The binder covers a patch of helix and loop, with a little strand, on a bacterial DUF4440 domain-containing protein. It is a nanobody (VHH), and residues are numbered sequentially along each chain shown, without an antibody numbering scheme. All structures here are computed, and every verdict on binding is a prediction from a modelled interface rather than a measurement.

Target sequence: MKYLLTIVMLSCLHVAVAQTKDEAAVGRAVESLRKAMIAADKAELSRLTAEKLSYGHSSGKVEDKAAFIQSLVSGQSDFVTIDLTDQTIAVTGGTAIVRHTLSAKSNDGGKPGTVHLHIMLAWSKEGGQWKLAGRQAVKIPQQ

Starting nanobody: EVQLVESGGGVVQPGGSLRLSCVASRITYRLTRVAWYRQTPGNQRDWLATIVDGGLTMYADSVKGRFTVSRDNAKNTVYLQMNSLRPEDTALYYCRDLDRRYWGQGTLVTVSS

Co-folded model of the target and the binder:
């Protein structure tokens, strides 16, 4: 009885530590993505995204991986700043759902602008690395 | 502060060619990701072409096949070769270092008979 309870408690602690490590890894991947989008860093954008990425804009436009990266690298999509707030990370096995509020200064195609969006990110663990599999942005409801 | 300086604009007839140059205002600033834009009166700036540090190029559909962006890293200079010019190419042309997001004054290209 005593040793069985000790084994069960140790197993629960190992599971909780593993979930915390995955949450931290997803959080680092989100920060790396934020930086890579500002910098339009092609290599980092490619490393952080799944081959079958589905990237949804608040306009309803959906880009694949190649179109997403080309849009940023060309300057047609251009984030000057990105601030992420109210972030939540939910890890279930090899899948993570991230939600946050995105506030950004943009300069798409040389046009200054601002955006305020609610974002959902879907991350998939591939070969021990978290890769962005899906993103959907929506406009924040009017206040 | 670094600014980009465009040159090579002028007046040319339809079907003609011009070569624009883009340099940095500071000799120590190395150009990295550079894009060309143009602006007509009453309109916003339109993206034309981008060249990255490693030489990869991207073009807007409206200029693909007529315009070529290139770089000479030894001279720290980016070029826009414009061929088969049309009256609708008349605009103020800007280069921009996309990492710093600064604009210059532009160089005027006028295509008229």
């Amino acid at each position: 009885m005593k040793y069985l309870l000790t084994i069960v408690m140790l197993s629960c602690l190992h599971v909780a530590v593993a979930q915390t490590k995955d949450e931290a890894a997803v959080g680092r991947a989100v920060e790396s993505l934020r930086k890579a989008m500002i910098a339009a860093d092609k290599a980092e954008l490619s490393r952080l995204t799944a081959e079958k990425l589905s990237y949804g804009h608040s306009s309803g436009k959906v880009e694949d991986k190649a179109a997403f990266i080309q849009s940023l690298v060309s300057g047609q999509s251009d984030f000057v700043t990105i601030d992420l707030t109210d972030q939540t990370i939910a890890v279930t096995g090899g899948t993570a759902i991230v939600r946050h509020t995105l506030s950004a200064k943009s300069n798409d195609g040389g046009k200054p602008g601002t955006v305020h969006l609610h974002i959902m990110l879907a991350w998939s663990k591939e070969g021990g690395q978290w890769k962005l599999a899906g993103r959907q942005a929506v406009k924040i409801p009017q206040q | 502060e670094v600014q980009l300086v465009e040159s090579g604009g002028g007046v040319v007839q339809p079907g003609g060619s011009l070569r624009l140059s883009c340099v940095a205002s500071r000799i120590t600033y190395r150009l990295t990701r550079v894009a060309w834009y143009r602006q007509t009166p009453g309109n916003q700036r339109d993206w034309l072409a981008t060249i990255v540090d490693g030489g990869l190029t991207m073009y807007a559909d409206s200029v693909k096949g007529r315009f070529t962006v290139s770089r000479d890293n030894a001279k720290n200079t980016v070029y826009l070769q414009m061929n088969s010019l049309r009256p609708e190419d008349t605009a103020l042309y800007y280069c921009r270092d996309l990492d710093r997001r600064y604009w210059g004054q532009g160089t005027l290209v006028t295509v008229s008979s």

Each round makes substitutions in the parent sequence, meaning the best design so far, and is compared with it.

## Round 1: position 50

Is T50L predicted to make the association less stable? Yes, it becomes less stable, and the parent sequence stays. In the binder's CDR2, T50 rests against target S74 and hydrogen-bonds to its backbone. Leucine is larger and has no hydroxyl for that bond, which may be why the variant cannot be placed reliably.

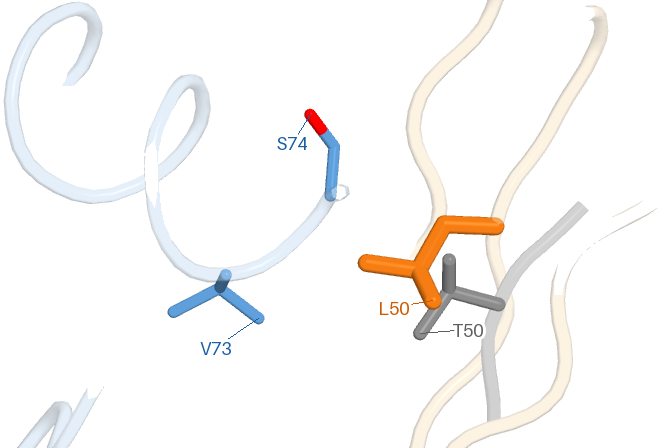
T50L beside target V73 and S74, with the old side chain gray, the new one orange and target residues blue. Each close-up shows one of several predicted models, with close polar atoms joined by dashes; the text follows the consensus of the predictions, so the two can differ.

## Round 2: position 33

After R33K, is the binder expected to attach better? No, less well, so lysine is dropped. R33, in CDR1, hydrogen-bonds to the backbone of target V73. Lysine keeps the charge but leaves the binding position uncertain, suggesting that arginine's reach or flat guanidinium group matters.

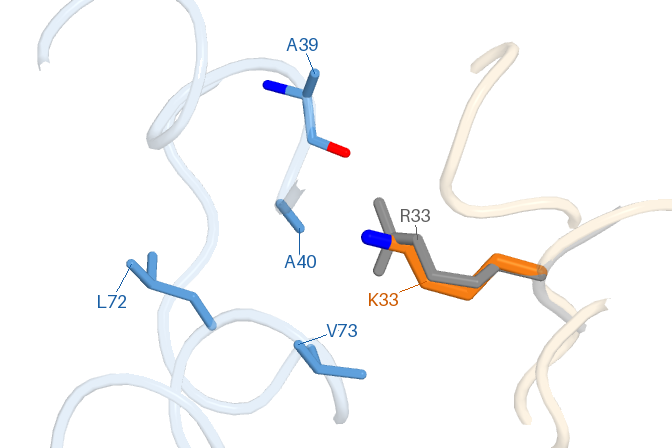
R33K laid onto the earlier pose, near target A39, A40, L72 and V73.

## Round 3: position 101

With R101W, would the modelled complex be more or less stable? Less stable, and arginine stays. In CDR3, R101 forms a salt bridge with target D78, hydrogen-bonds to the F79 backbone and lies against V80. Tryptophan cannot supply the charge, a plausible reason why no dependable arrangement emerges.

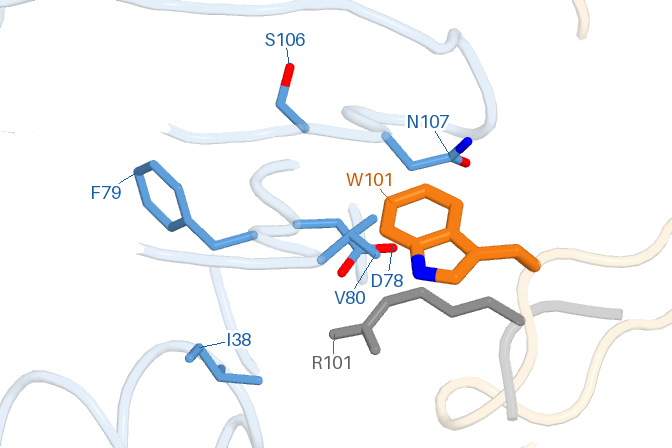
R101W laid onto the earlier pose, near target D78, F79, V80 and N107.

## Round 4: position 56

Should I prioritize L56D when choosing binders to make? Yes, predicted binding rises, and this becomes the parent sequence. The CDR2 leucine simply leans against target K42. Aspartate forms a salt bridge with that lysine, and the pairing of opposite charges probably explains the gain.

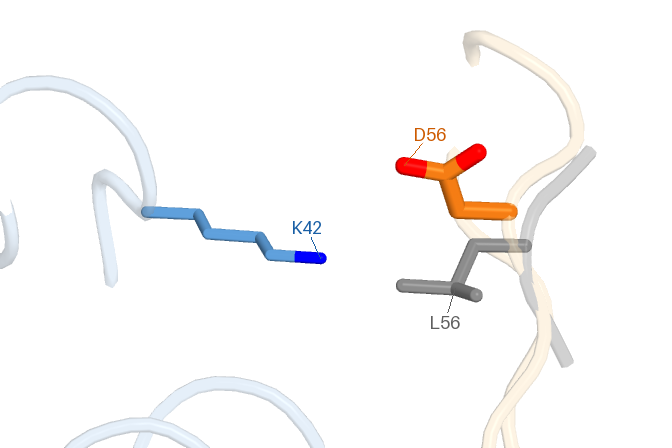
L56D beside target K42.

## Round 5: positions 35 and 50

Are A35K and T50S together predicted to strengthen or weaken binding? They weaken it greatly, and neither is kept. The binder's A35, in CDR1, grazes target S74, while T50 bonds to its backbone. Lysine may crowd this spot, and serine lacks threonine's methyl group, but the variant's placement is uncertain and neither change is isolated.

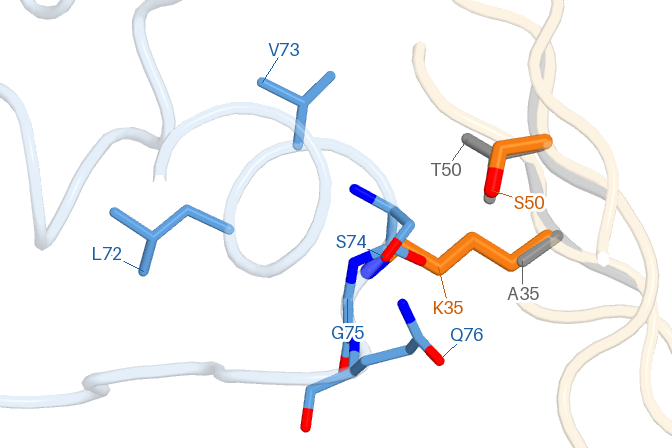
A35K and T50S laid onto the earlier pose, near target L72 through Q76.

## Round 6: positions 50 and 96

Do T50H and R96Q make the predicted association less stable? Yes, far less, so both are discarded. Histidine puts a ring where T50 meets target S74, and glutamine replaces a CDR3 arginine that hydrogen-bonds to target N107. The model finds no trustworthy fit, and either substitution could be responsible.

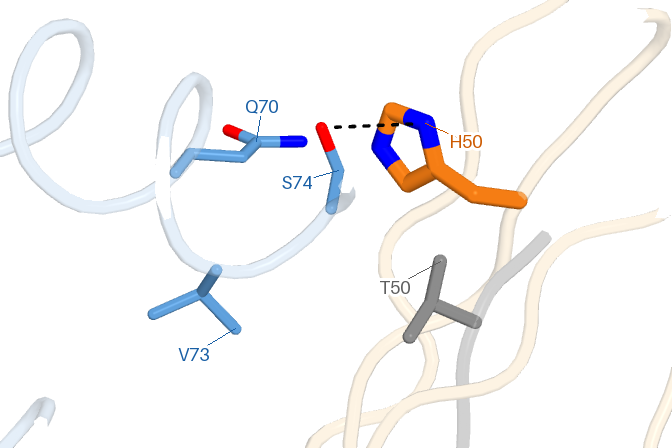
T50H beside target Q70, V73 and S74.

## Round 7: position 50

With D56 now in place, is the binder expected to attach better after T50L? No, far less well, and threonine stays. Leucine again removes the hydroxyl that bonds to the target S74 backbone, and placement is again uncertain. The added salt bridge apparently cannot compensate.

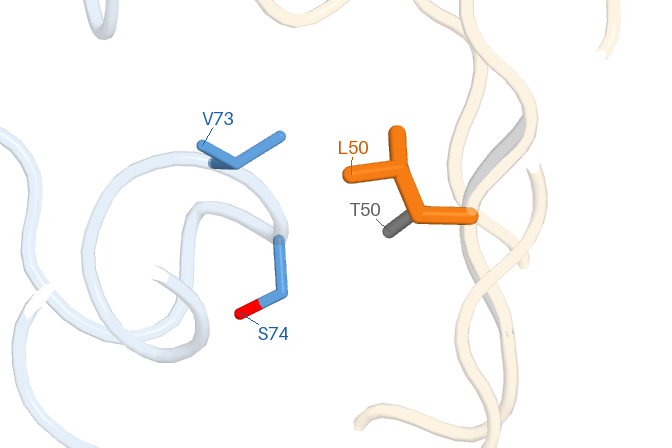
T50L laid onto the earlier pose, near target V73 and S74.

## Round 8: positions 59 and 98

If Y59G and L98F went in, would the modelled complex be more or less stable? Much less stable, so neither is adopted. The binder's Y59, in CDR2, only brushes target Q70, while L98, in CDR3, sits against target G75. Glycine might loosen the nanobody or phenylalanine might be too bulky; with no reliable complex, the cause is unresolved.

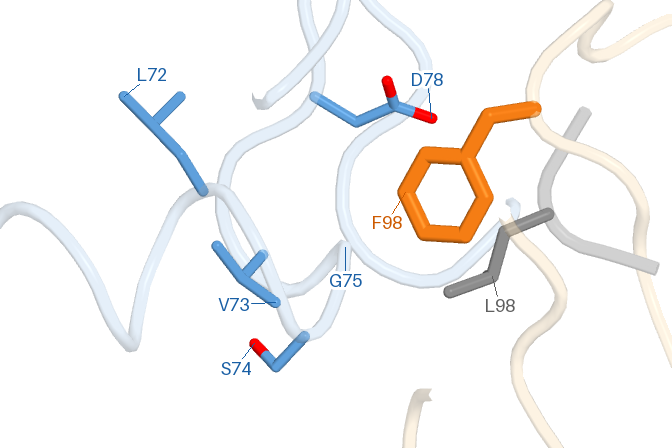
L98F beside target L72 through G75 and D78.

## Round 9: position 33

Should I prioritize R33W? No, predicted binding falls steeply, and the parent sequence stands. A rigid, neutral ring system replaces the arginine that bonds to the target V73 backbone, leaving no well-defined binding position. Like lysine, tryptophan may be unable to reproduce arginine's fit.

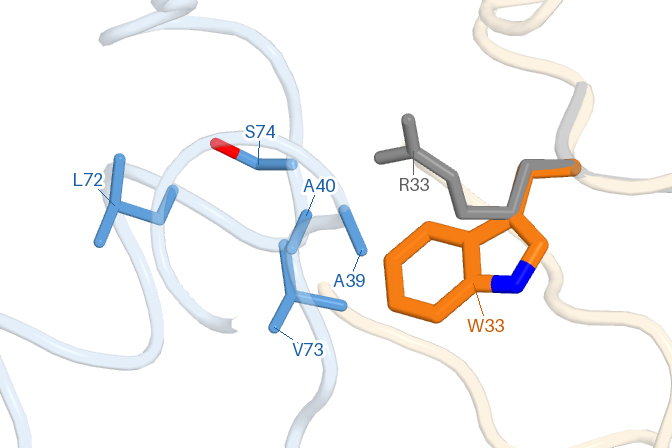
R33W laid onto the earlier pose, near target A39, A40 and L72 through S74.

## Round 10: positions 52 and 96

Are V52L and R96T predicted to strengthen or weaken binding? They strengthen it greatly, and both enter the parent sequence. In CDR2, valine only skims target V73, whereas the longer leucine settles against it. T96 gives up arginine's hydrogen bond to target N107 and makes no lasting contact.

In the binder's framework, Y37 gains a hydrogen bond to the target G75 backbone, and W103 now meets target G109. Better hydrophobic contact and room freed by the smaller threonine could both help, but their shares cannot be separated.

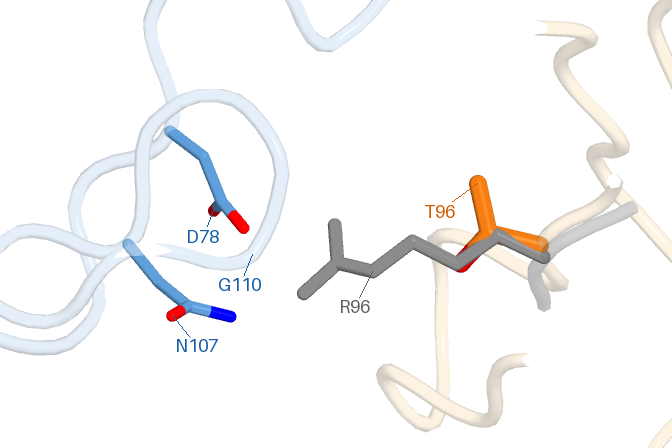
R96T near target D78, N107 and G110.

## Round 11: positions 35 and 56

Do A35L and D56R make the predicted association less stable? Yes, much less, and both are dropped. Arginine sets a positive charge where aspartate pairs with target K42, and leucine adds bulk where alanine grazes target S74. Repulsion or crowding could explain why the model cannot settle on a placement.

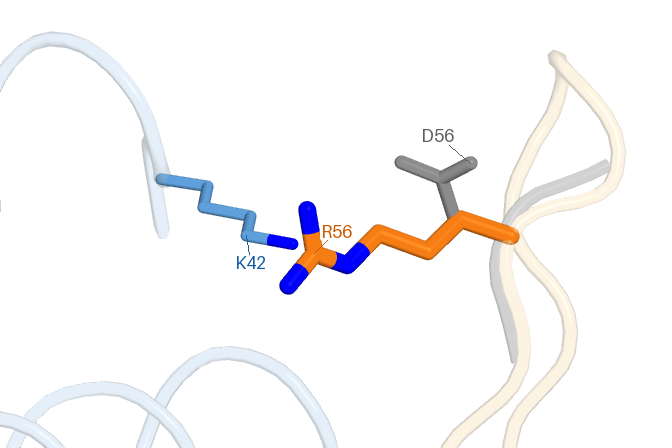
D56R laid onto the earlier pose, near target K42.

## Round 12: position 58

After M58P, is the binder expected to attach better? No, far less well, so methionine stays. This CDR2 side chain lies across target Q70, V73 and S74, while proline holds no consistent contact. The binder's T50, L52 and L98 also lose their snug fit against target S74, V73 and G75, respectively. Proline may both shorten the reach and distort the backbone.

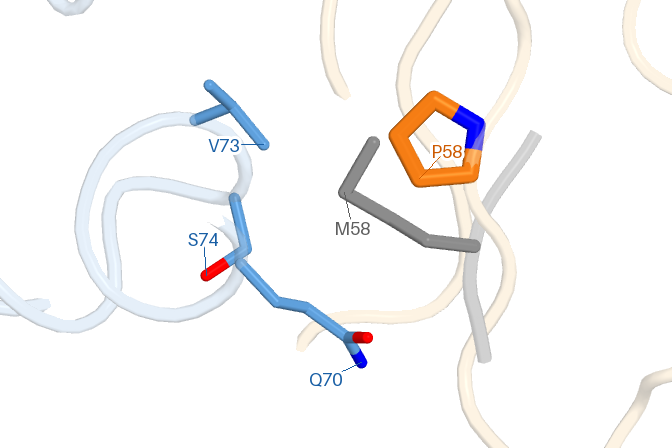
M58P beside target Q70, V73 and S74.

## Round 13: position 33

With R33Q, would the modelled complex be more or less stable? Far less stable, and arginine remains. Glutamine can donate hydrogen bonds, but it is shorter and may not reach the target V73 backbone as arginine does. The variant's position on the target is uncertain.

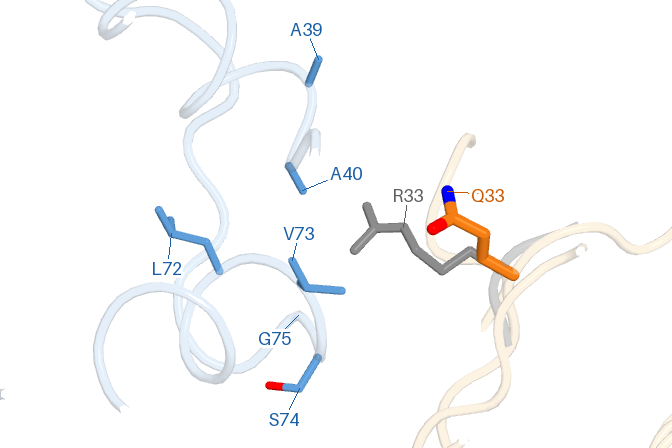
R33Q laid onto the earlier pose, near target A39, A40 and L72 through G75.

## Round 14: position 56

Should I prioritize D56E? Yes, predicted binding rises, and glutamate joins the parent sequence. Both acids form a salt bridge with target K42, and the binder's framework W47 actually loses contact with target Q70. The longer side chain may reach the lysine more comfortably, though the contacts alone do not explain the gain.

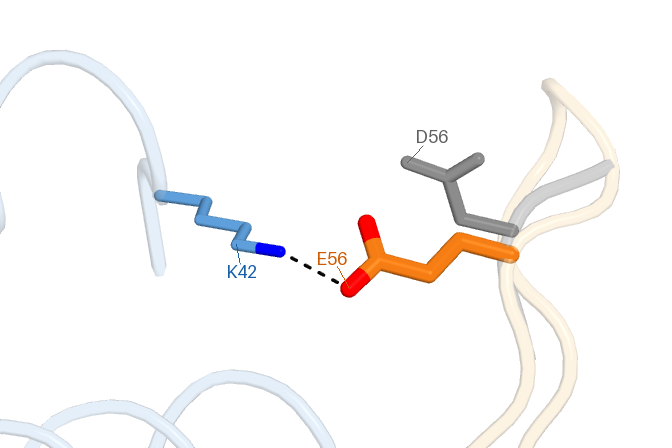
D56E beside target K42.

## Round 15: positions 33 and 59

Are R33N and Y59W predicted to strengthen or weaken binding? They weaken it sharply, and neither is kept. In this parent sequence, R33 only brushes target A39, A40, L72 and V73, and Y59 grazes target Q70. One side chain shrinks, the other grows, and no reliable complex results. Such light contacts do not account for so large a loss.

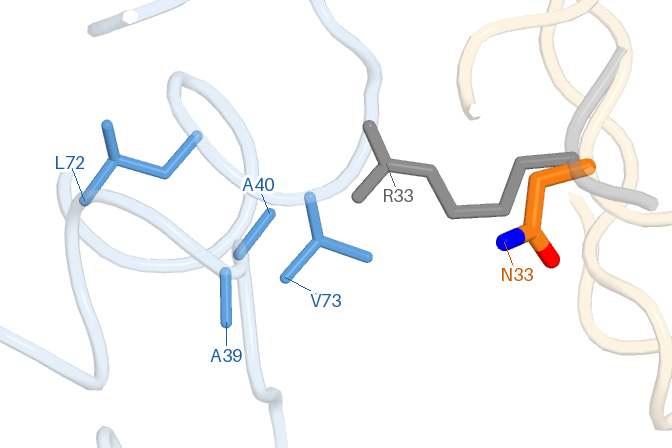
R33N laid onto the earlier pose, near target A39, A40, L72 and V73.

## Round 16: position 56

Does E56Y make the predicted association less stable? Yes, so glutamate stays. Tyrosine rests against target K42 but cannot form the salt bridge. The binder's Y37 gains hydrogen bonds to the target S74 and Q76 backbones and W47 regains Q70, while framework R45 and T50 lose their backbone bonds to G109 and S74. The new contacts seem not to repay the losses.

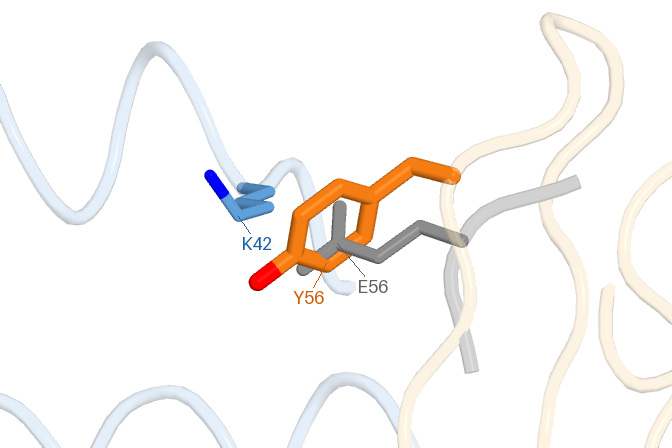
E56Y beside target K42.

## Round 17: position 98

After L98P, is the binder expected to attach better? No, much less well, and leucine is retained. Leucine fits against target G75, whereas proline only skims V73, S74, G75 and D78. The binder's R33 gains backbone hydrogen bonds to target A39 and A40, and Y37 to S74, but R45 loses its bond to G109 and T50 its hold on S74. Proline probably reshapes CDR3 and shifts the interface.

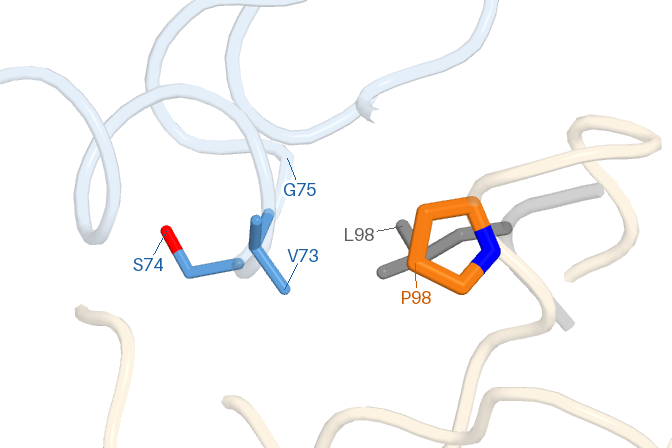
L98P beside target V73, S74 and G75.

## Round 18: position 50

With T50D, would the modelled complex be more or less stable? Far less stable, so threonine stays. Charged aspartate cannot donate a hydrogen bond as threonine's hydroxyl can, and is probably costly to bury against target S74. The model cannot place this variant with confidence.

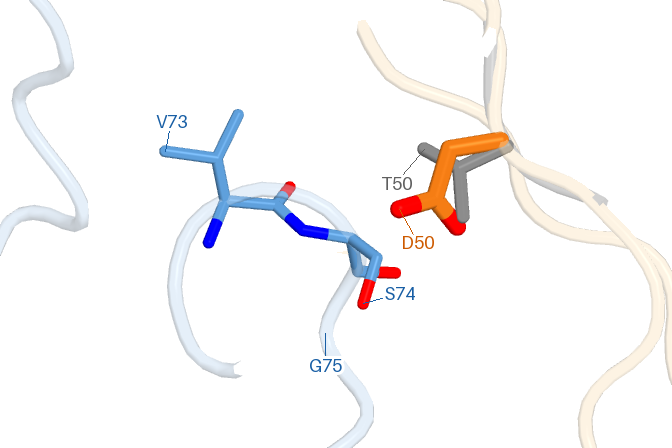
T50D laid onto the earlier pose, near target V73, S74 and G75.

## What this target wants

The best design comes from round 14 and carries V52L, L56E and R96T. Its interface is modelled with confidence, and its predicted binding is far better than the starting nanobody's.

Final sequence: EVQLVESGGGVVQPGGSLRLSCVASRITYRLTRVAWYRQTPGNQRDWLATILDGGETMYADSVKGRFTVSRDNAKNTVYLQMNSLRPEDTALYYCTDLDRRYWGQGTLVTVSS

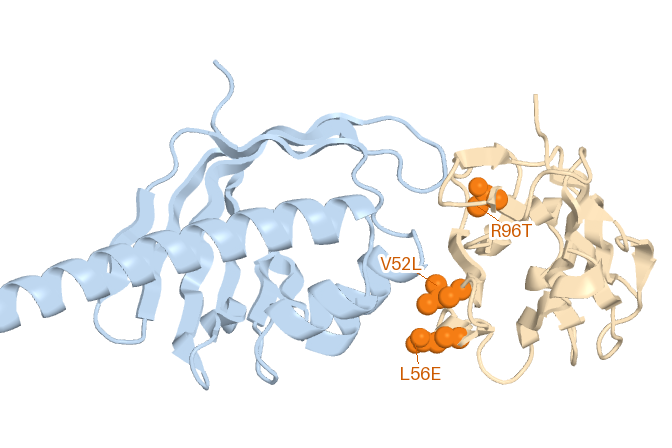
The whole final complex, with the target pale blue, the binder pale orange and side chains that differ from the start as orange spheres.

The predictions favor a close fit around target V73, S74 and G75. On the binder, that means small, hydroxyl-bearing T50 with hydrophobic L52, M58 and L98, although L52 is tested only alongside T96. They also favor complementary charges: an acid at binder position 56, preferably glutamate, for target K42, and R101 for target D78. Arginine is preferred at binder position 33 despite its light final contacts.

The framework contributes too, though these residues are never varied. Y37 and R45 hydrogen-bond to the target backbone at G75 and G109, W47 covers S74 and Q76, and W103 lies against G109 and G110.

The predictions argue against leucine or aspartate at binder position 50, proline at 58 or 98, replacing R33, and giving up either salt bridge. Larger residues at 35 and changes at 59 fare poorly only in pairs, so those cautions are less certain.